The target is an eRF1 domain-containing protein from Oomycota. Its binding site lies mostly on β-strands, where threonines and a few hydrophobic side chains sit among lysines and arginines.

Target sequence: MKLLKKNISEKDGTGSVSLRAEEPEDMWHVFNLIHKGDTLKTTTVRKVVKEGATGSTSSQRMRMSLALEIDKIDFDPAKCLLRIKGVNVEENPHVRMGASHTTDLELNKDFTLKKNCWDLMSIERIETACNVAKQADVAAVRFHPPSTPS

The starting design is a helical minibinder of 91 residues: SLEEREQRERELREAVNEAAEALREGDNEKAERIMDRILQHFDVDAYQLLILIAIATGGDEKLLKFVMKFLILDEKEGMAIVRKALKEANQ

A model of the two together, with the target as the first chain:
Amino acid sequence: MKLLKKNISEKDGTGSVSLRAEEPEDMWHVFNLIHKGDTLKTTTVRKVVKEGATGSTSSQRMRMSLALEIDKIDFDPAKCLLRIKGVNVEENPHVRMGASHTTDLELNKDFTLKKNCWDLMSIERIETACNVAKQADVAAVRFHPPSTPS
Amino acid sequence: SLEEREQRERELREAVNEAAEALREGDNEKAERIMDRILQHFDVDAYQLLILIAIATGGDEKLLKFVMKFLILDEKEGMAIVRKALKEANQ
Repeated sequence: MKLLKKNISEKDGTGSVSLRAEEPEDMWHVFNLIHKGDTLKTTTVRKVVKEGATGSTSSQRMRMSLALEIDKIDFDPAKCLLRIKGVNVEENPHVRMGASHTTDLELNKDFTLKKNCWDLMSIERIETACNVAKQADVAAVRFHPPSTPS
Repeated sequence: SLEEREQRERELREAVNEAAEALREGDNEKAERIMDRILQHFDVDAYQLLILIAIATGGDEKLLKFVMKFLILDEKEGMAIVRKALKEANQ
């Protein structure tokens, strides 16, 4: 699993971690890491309503980033797929606050997980799954991506 | 703060330029990863990202068709938005 970014407050344990599951085993680690009530941010596809000039409406699909407060997690180990149902908790021009959405986490898809409290067990799981000590020793430059999330 | 805003704007510009370079090189997988990260970490939507890439690539239609396909945008509508934005930038 790749650790892309870590921003956890040492003061109160709040914060976020950006990750990518690259192997089937990584998805088991993600399943055990994410919990109901956490916030998951990733890109997804959702239908949005377009208003015409005369007030008529149509719908189209669009790729966008959504931040979901997790309500339900369903893991399919055979497909290496986590199905996340939640509600939008971040202001978005296309999706109202509190709107329900379901998205899938797949291998090689970046996501950001926010917790109100990162406990030691969760931190140790990330370190184990990402092999952070080995990764940091071998690739100090490669471990720190550019200053932008590009 | 003003300094933080200026740094985020510089970071966005750098990310957009990296995506544009990946597109020019034909590294589509890298370009897609960068565009996904821009959508996740900056306050830009699909239309705004399309415009930023258009400016960075000089309006290269082949690259913009790929970007619109990735963003799941209508090609005619997306190109119209790009042409308007480039015209305004040229004034």

Binder helix 2 lies against target K41, T42 and T43, while helices 3 and 4 and the following loop meet target Q60 through R63. The structures, and whether each change helps or hurts binding, are computed predictions that no measurement has checked. Each mutant is built on and compared with the best design so far, called the template.

## Mutant 1

Problem: What does E11H do in binder helix 1?

Solution: By the model, the mutant is far less likely to bind. E11 has no steady contact with the target, yet with histidine the binder finds no reliable placement. The contacts do not explain this loss.

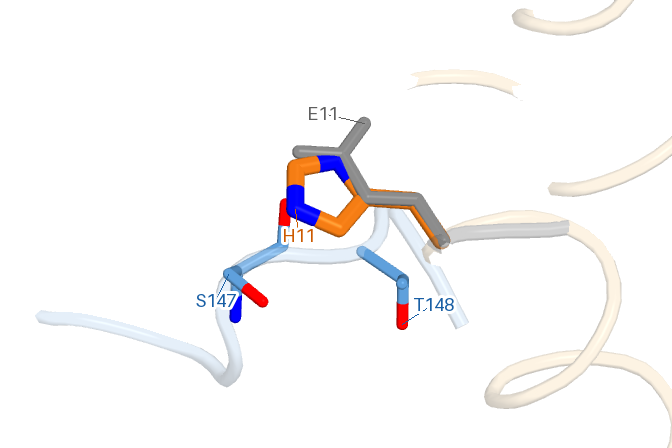
E11H is overlaid on the template's pose, with the old side chain gray, the new one orange and target S147 and T148 blue. Each close-up shows one of several predicted models, with close polar atoms joined by dashes; the text goes by what most predictions agree on, which may be fewer bonds.

## Mutant 2

Problem: L71W enlarges a side chain in binder helix 4. What follows?

Solution: The model makes binding less likely. L71 forms a backbone-to-backbone hydrogen bond with target R63. Tryptophan could in principle do the same, but the mutant's placement is uncertain, perhaps because the large ring fits poorly.

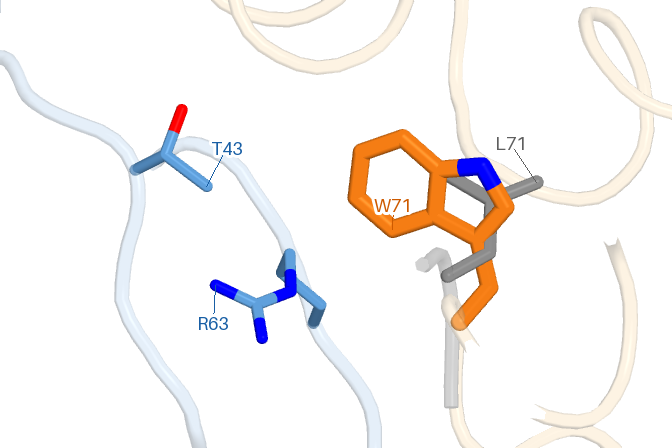
L71W is shown with target T43 and R63.

## Mutant 3

Problem: How does A46M+Y47L+F70D, in binder helices 3 and 4, fare?

Solution: Predicted binding becomes far less likely. A46 and Y47 rest against target M62, Y47 hydrogen-bonds to target Q60, and F70 lies against target R63 with a backbone hydrogen bond. The mutant has no dependable pose. Losing two aromatic rings may matter, but the three effects cannot be separated.

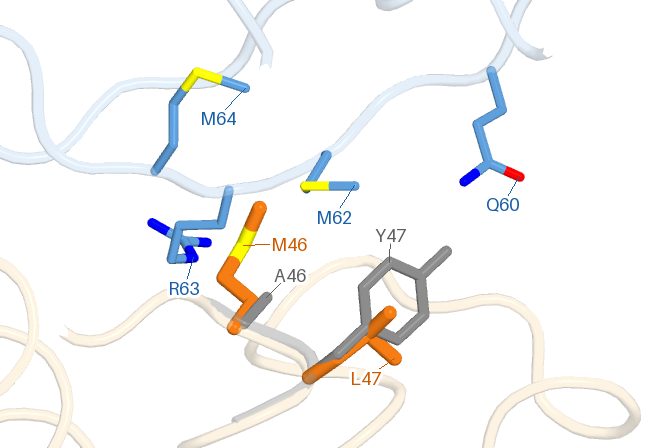
A46M and Y47L are overlaid on the template's pose beside target Q60, M62, R63 and M64.

## Mutant 4

Problem: What happens with E14T+A15Y+D36T, in binder helices 1 and 2?

Solution: This mutant is far less likely to bind, by the model, and its placement is unresolved. Only D36 has a steady target contact, touching and hydrogen-bonding to T43. Threonine may disturb that bond, though the two helix 1 mutations could also be responsible.

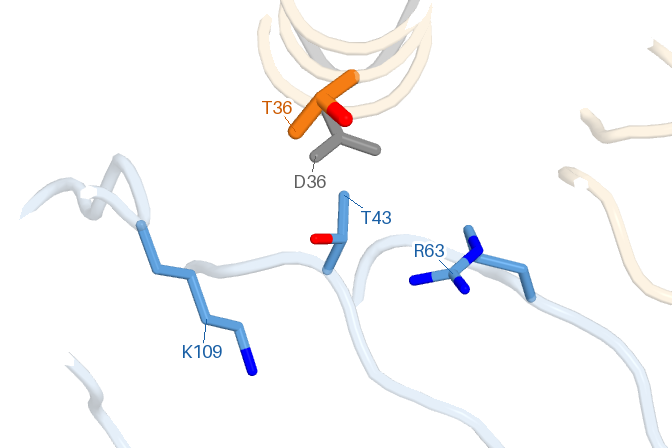
D36T is shown with target T43, R63 and K109.

## Mutant 5

Problem: Q40I+H41F makes binder helix 2 more hydrophobic. What is the effect?

Solution: The model finds binding far more likely, and this mutant becomes the template. Like Q40, I40 touches target T42 and makes a backbone hydrogen bond to target K41. It trades a hydrogen bond to the backbone of target D110 for packing against D110 and T43. Binder H41 only grazes target S18 and T112, whereas F41 settles against S18. Binder R33 also ceases to lie close to the like-charged target R20. Broader nonpolar packing probably helps, but neither mutation is tested alone.

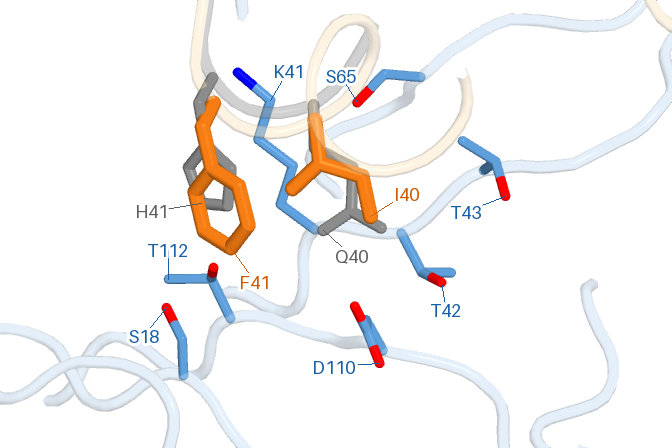
Q40I and H41F are shown with target S18, K41, T42, T43, D110 and T112.

## Mutant 6

Problem: I81V trims one carbon from binder helix 5. How does the design respond?

Solution: It is far less likely to bind, according to the model. Neither side chain steadily touches the target, but binder Y47 loses its hydrogen bond to target Q60. Altered packing within the binder may be reaching the interface.

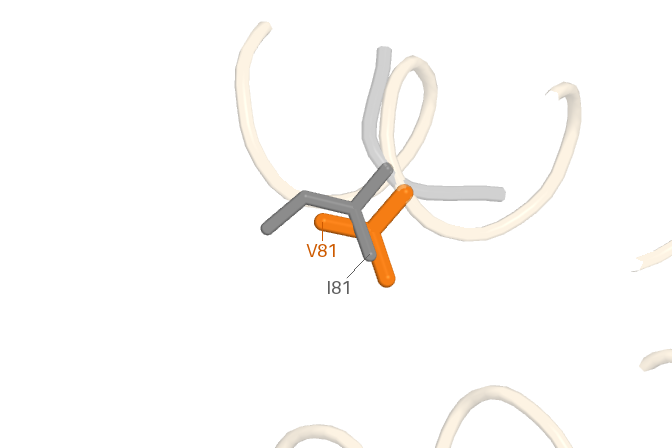
I81V is shown with no target residue near enough to draw.

## Mutant 7

Problem: What comes of L39Q+D43R, in binder helix 2 and the next loop?

Solution: Binding is predicted to be less likely. L39 touches target T43 and R63, while Q39 keeps only T43. Binder D43 has no steady contact, and R43 brings a positive charge near target K41. The bond from binder Y47 to target Q60 also disappears. Reduced packing and charge repulsion are both plausible causes.

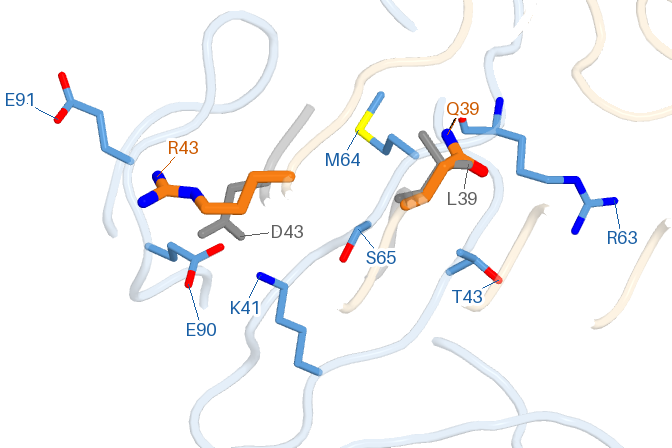
L39Q and D43R are shown with target K41, T43, R63 and S65.

## Mutant 8

Problem: How does L39N+I40A, at neighbouring positions of binder helix 2, compare?

Solution: The model rates it far less likely to bind and cannot place it reliably. Together, L39 and I40 cover target T42, T43, R63 and D110. A polar asparagine and a small alanine probably offer too little nonpolar surface to replace them.

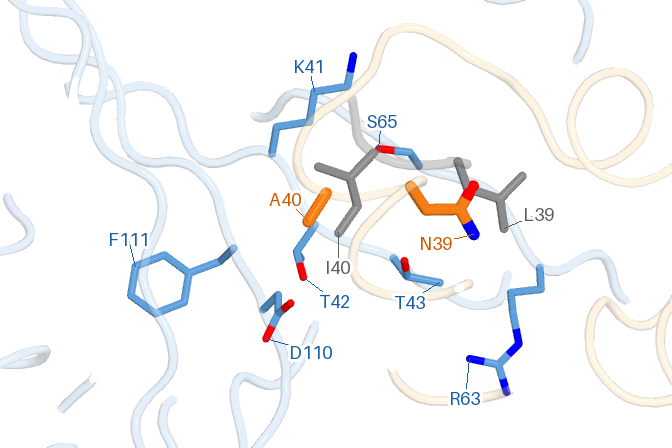
L39N and I40A are shown with target K41, T42, T43, R63 and D110.

## Mutant 9

Problem: What does D43N+F70H do, in a binder loop and helix 4?

Solution: It makes binding far less likely in the model, and the binder docks differently. N43 gains a hydrogen bond to target R63, where D43 has no steady partner. H70 lies against target R61, giving up the packing and backbone bond that F70 makes with R63. Either mutation, or the pair, could drive the shift.

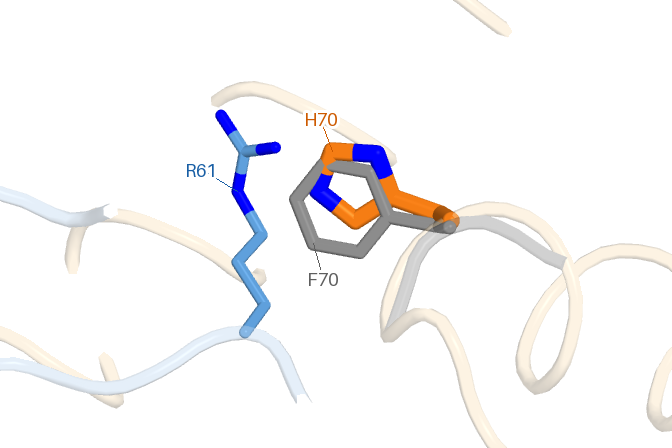
F70H is shown near target R61, with the template overlaid on the mutant's pose.

## Mutant 10

Problem: What about E3S+F41D+F70H, in binder helices 1, 2 and 4?

Solution: By the model, this mutant is more likely to bind, so all three mutations enter the template. Here H70 keeps the packing and backbone bond of F70 with target R63, so histidine alone seems not to explain mutant 9. Binder position 3 still has no steady contact, and D41 merely brushes target T112 where F41 rests on target S18. Binder R33 now lies against target R20 despite their like charges. These contacts do not clearly explain the gain.

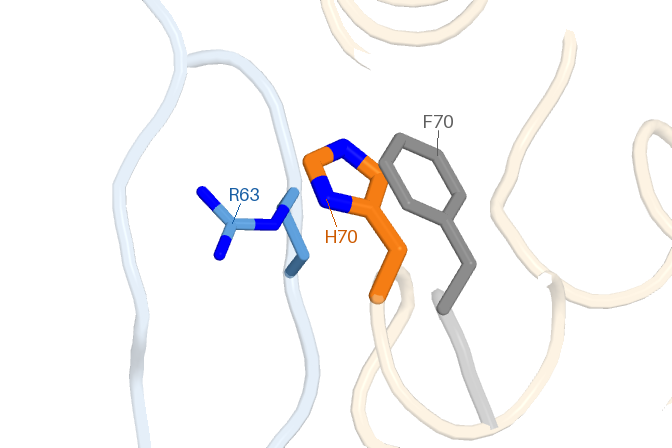
F70H is shown with target R63.

## Mutant 11

Problem: R8W+L71Y puts aromatic rings in binder helices 1 and 4. What results?

Solution: The computed chance of binding is far lower, with no trustworthy pose. Replacing R8 removes a positive charge near target K5, which might seem helpful. But L71, backbone-bonded to target R63, again becomes aromatic. A poor fit there would agree with mutant 2, although W8 may contribute.

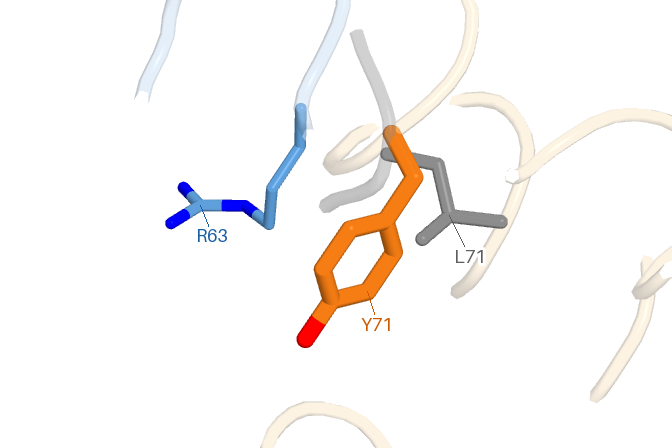
L71Y is overlaid on the template's pose beside target R63.

## Mutant 12

Problem: I72V trims one carbon from the binder loop after helix 4. How does the design respond?

Solution: It is more likely to bind, by the model, and V72 is carried forward. Valine keeps isoleucine's contacts with target V45 and R61 and adds M62. The shorter branched side chain may let the loop sit closer to the target.

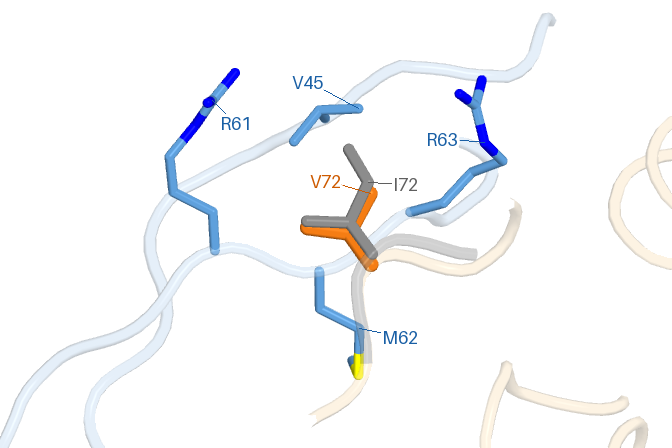
I72V is shown with target V45, R61, M62 and R63.

## Mutant 13

Problem: What follows from I40L+A46E+L73F, in binder helices 2 and 3 and a loop?

Solution: The model judges binding far less likely, and the binder changes position. In the template, I40 covers target K41 through T43 and D110, while A46 and L73 touch target M62. Now L40 meets target V49 and E51, E46 touches target K47 and bonds to its backbone, and F73 has no steady contact. Added charge or bulk beside M62 may be disruptive, but no single cause is isolated.

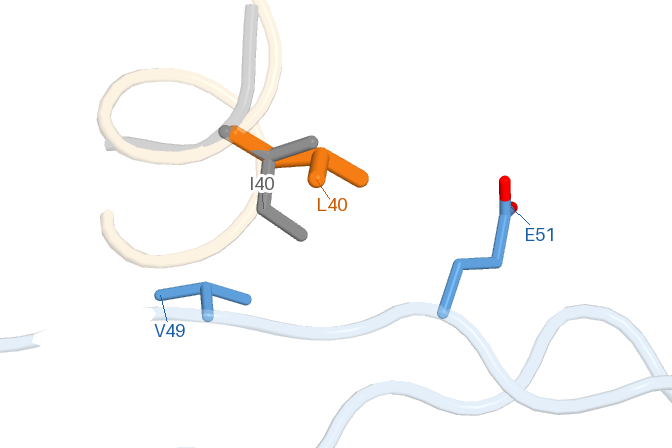
I40L is shown near target V49 and E51, with the template overlaid on the mutant's pose.

## Mutant 14

Problem: What does D36P do in binder helix 2?

Solution: The mutant is predicted to be less likely to bind. D36 touches and hydrogen-bonds to target T43, which P36 scarcely reaches. Proline's side chain cannot form that bond, and it may also distort the helix.

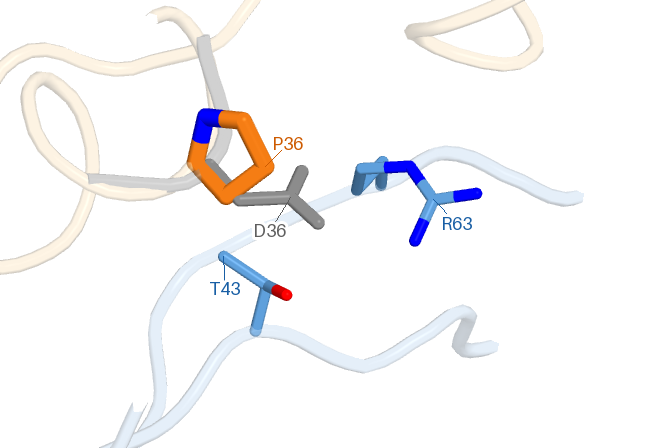
D36P is shown with target T43 and R63.

## Mutant 15

Problem: How does E18Q+M68S, in binder helices 1 and 4, fare?

Solution: By the model, binding is far less likely, and the pose changes. Neither position steadily touches the target before or after, so their contacts offer no explanation. Losing methionine's bulk might loosen the binder's own fold.

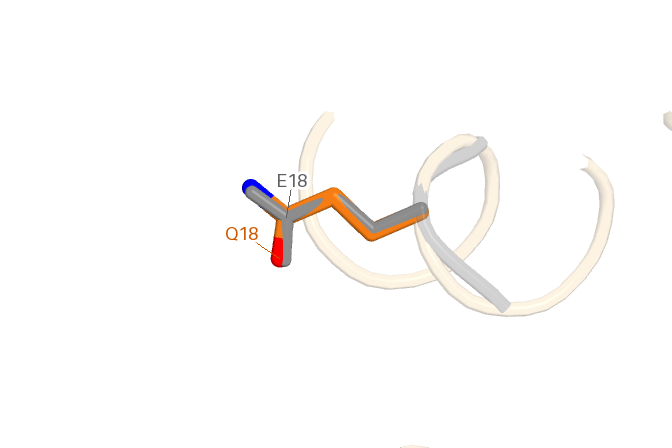
E18Q is shown with the template overlaid on the mutant's pose and no target residue near enough to draw.

## What the target wants

The best design is mutant 12, carrying E3S+Q40I+H41D+F70H+I72V relative to the start. The model finds it far more likely to bind than the starting design and is confident of its interface.

Final sequence: SLSEREQRERELREAVNEAAEALREGDNEKAERIMDRILIDFDVDAYQLLILIAIATGGDEKLLKFVMKHLVLDEKEGMAIVRKALKEANQ

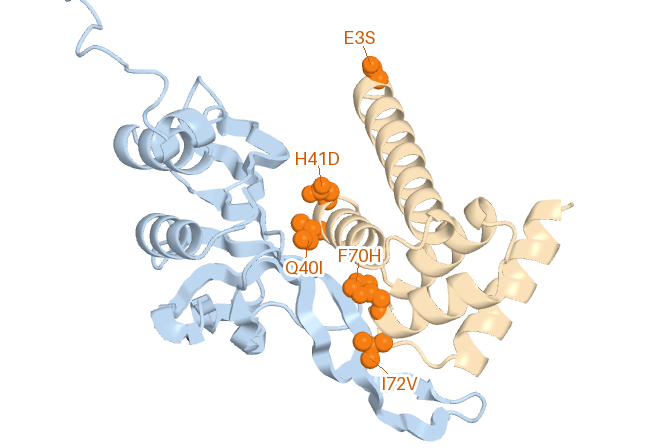
The final complex shows the target in pale blue, the binder in pale orange and the side chains that differ from the start as orange spheres.

The predictions favor a binder that holds two patches. Over target K41 through T43, they favor hydrophobic binder residues L39 and I40, with a hydrogen-bonding D36 beside them. Binder position 41 need not be aromatic.

Along target Q60 through R63, they favor binder A46, Y47, V72 and L73 gathered around M62, with Y47 also bonding to Q60 and valine preferred to isoleucine at 72. Target R63 takes backbone hydrogen bonds from binder L71 and from position 70, where either a phenylalanine or a histidine ring can lie against it. In the best design, binder E77 also forms a salt bridge with target K50.

The predictions argue against large aromatics at binder position 71 and proline at 36. Less certainly, since the mutations come in groups, they disfavor polar residues at 39, larger ones at 46 and positive charge near target K41. Positions without steady target contact also deserve care, as single mutations at binder E11 and I81 each make predicted binding far less likely.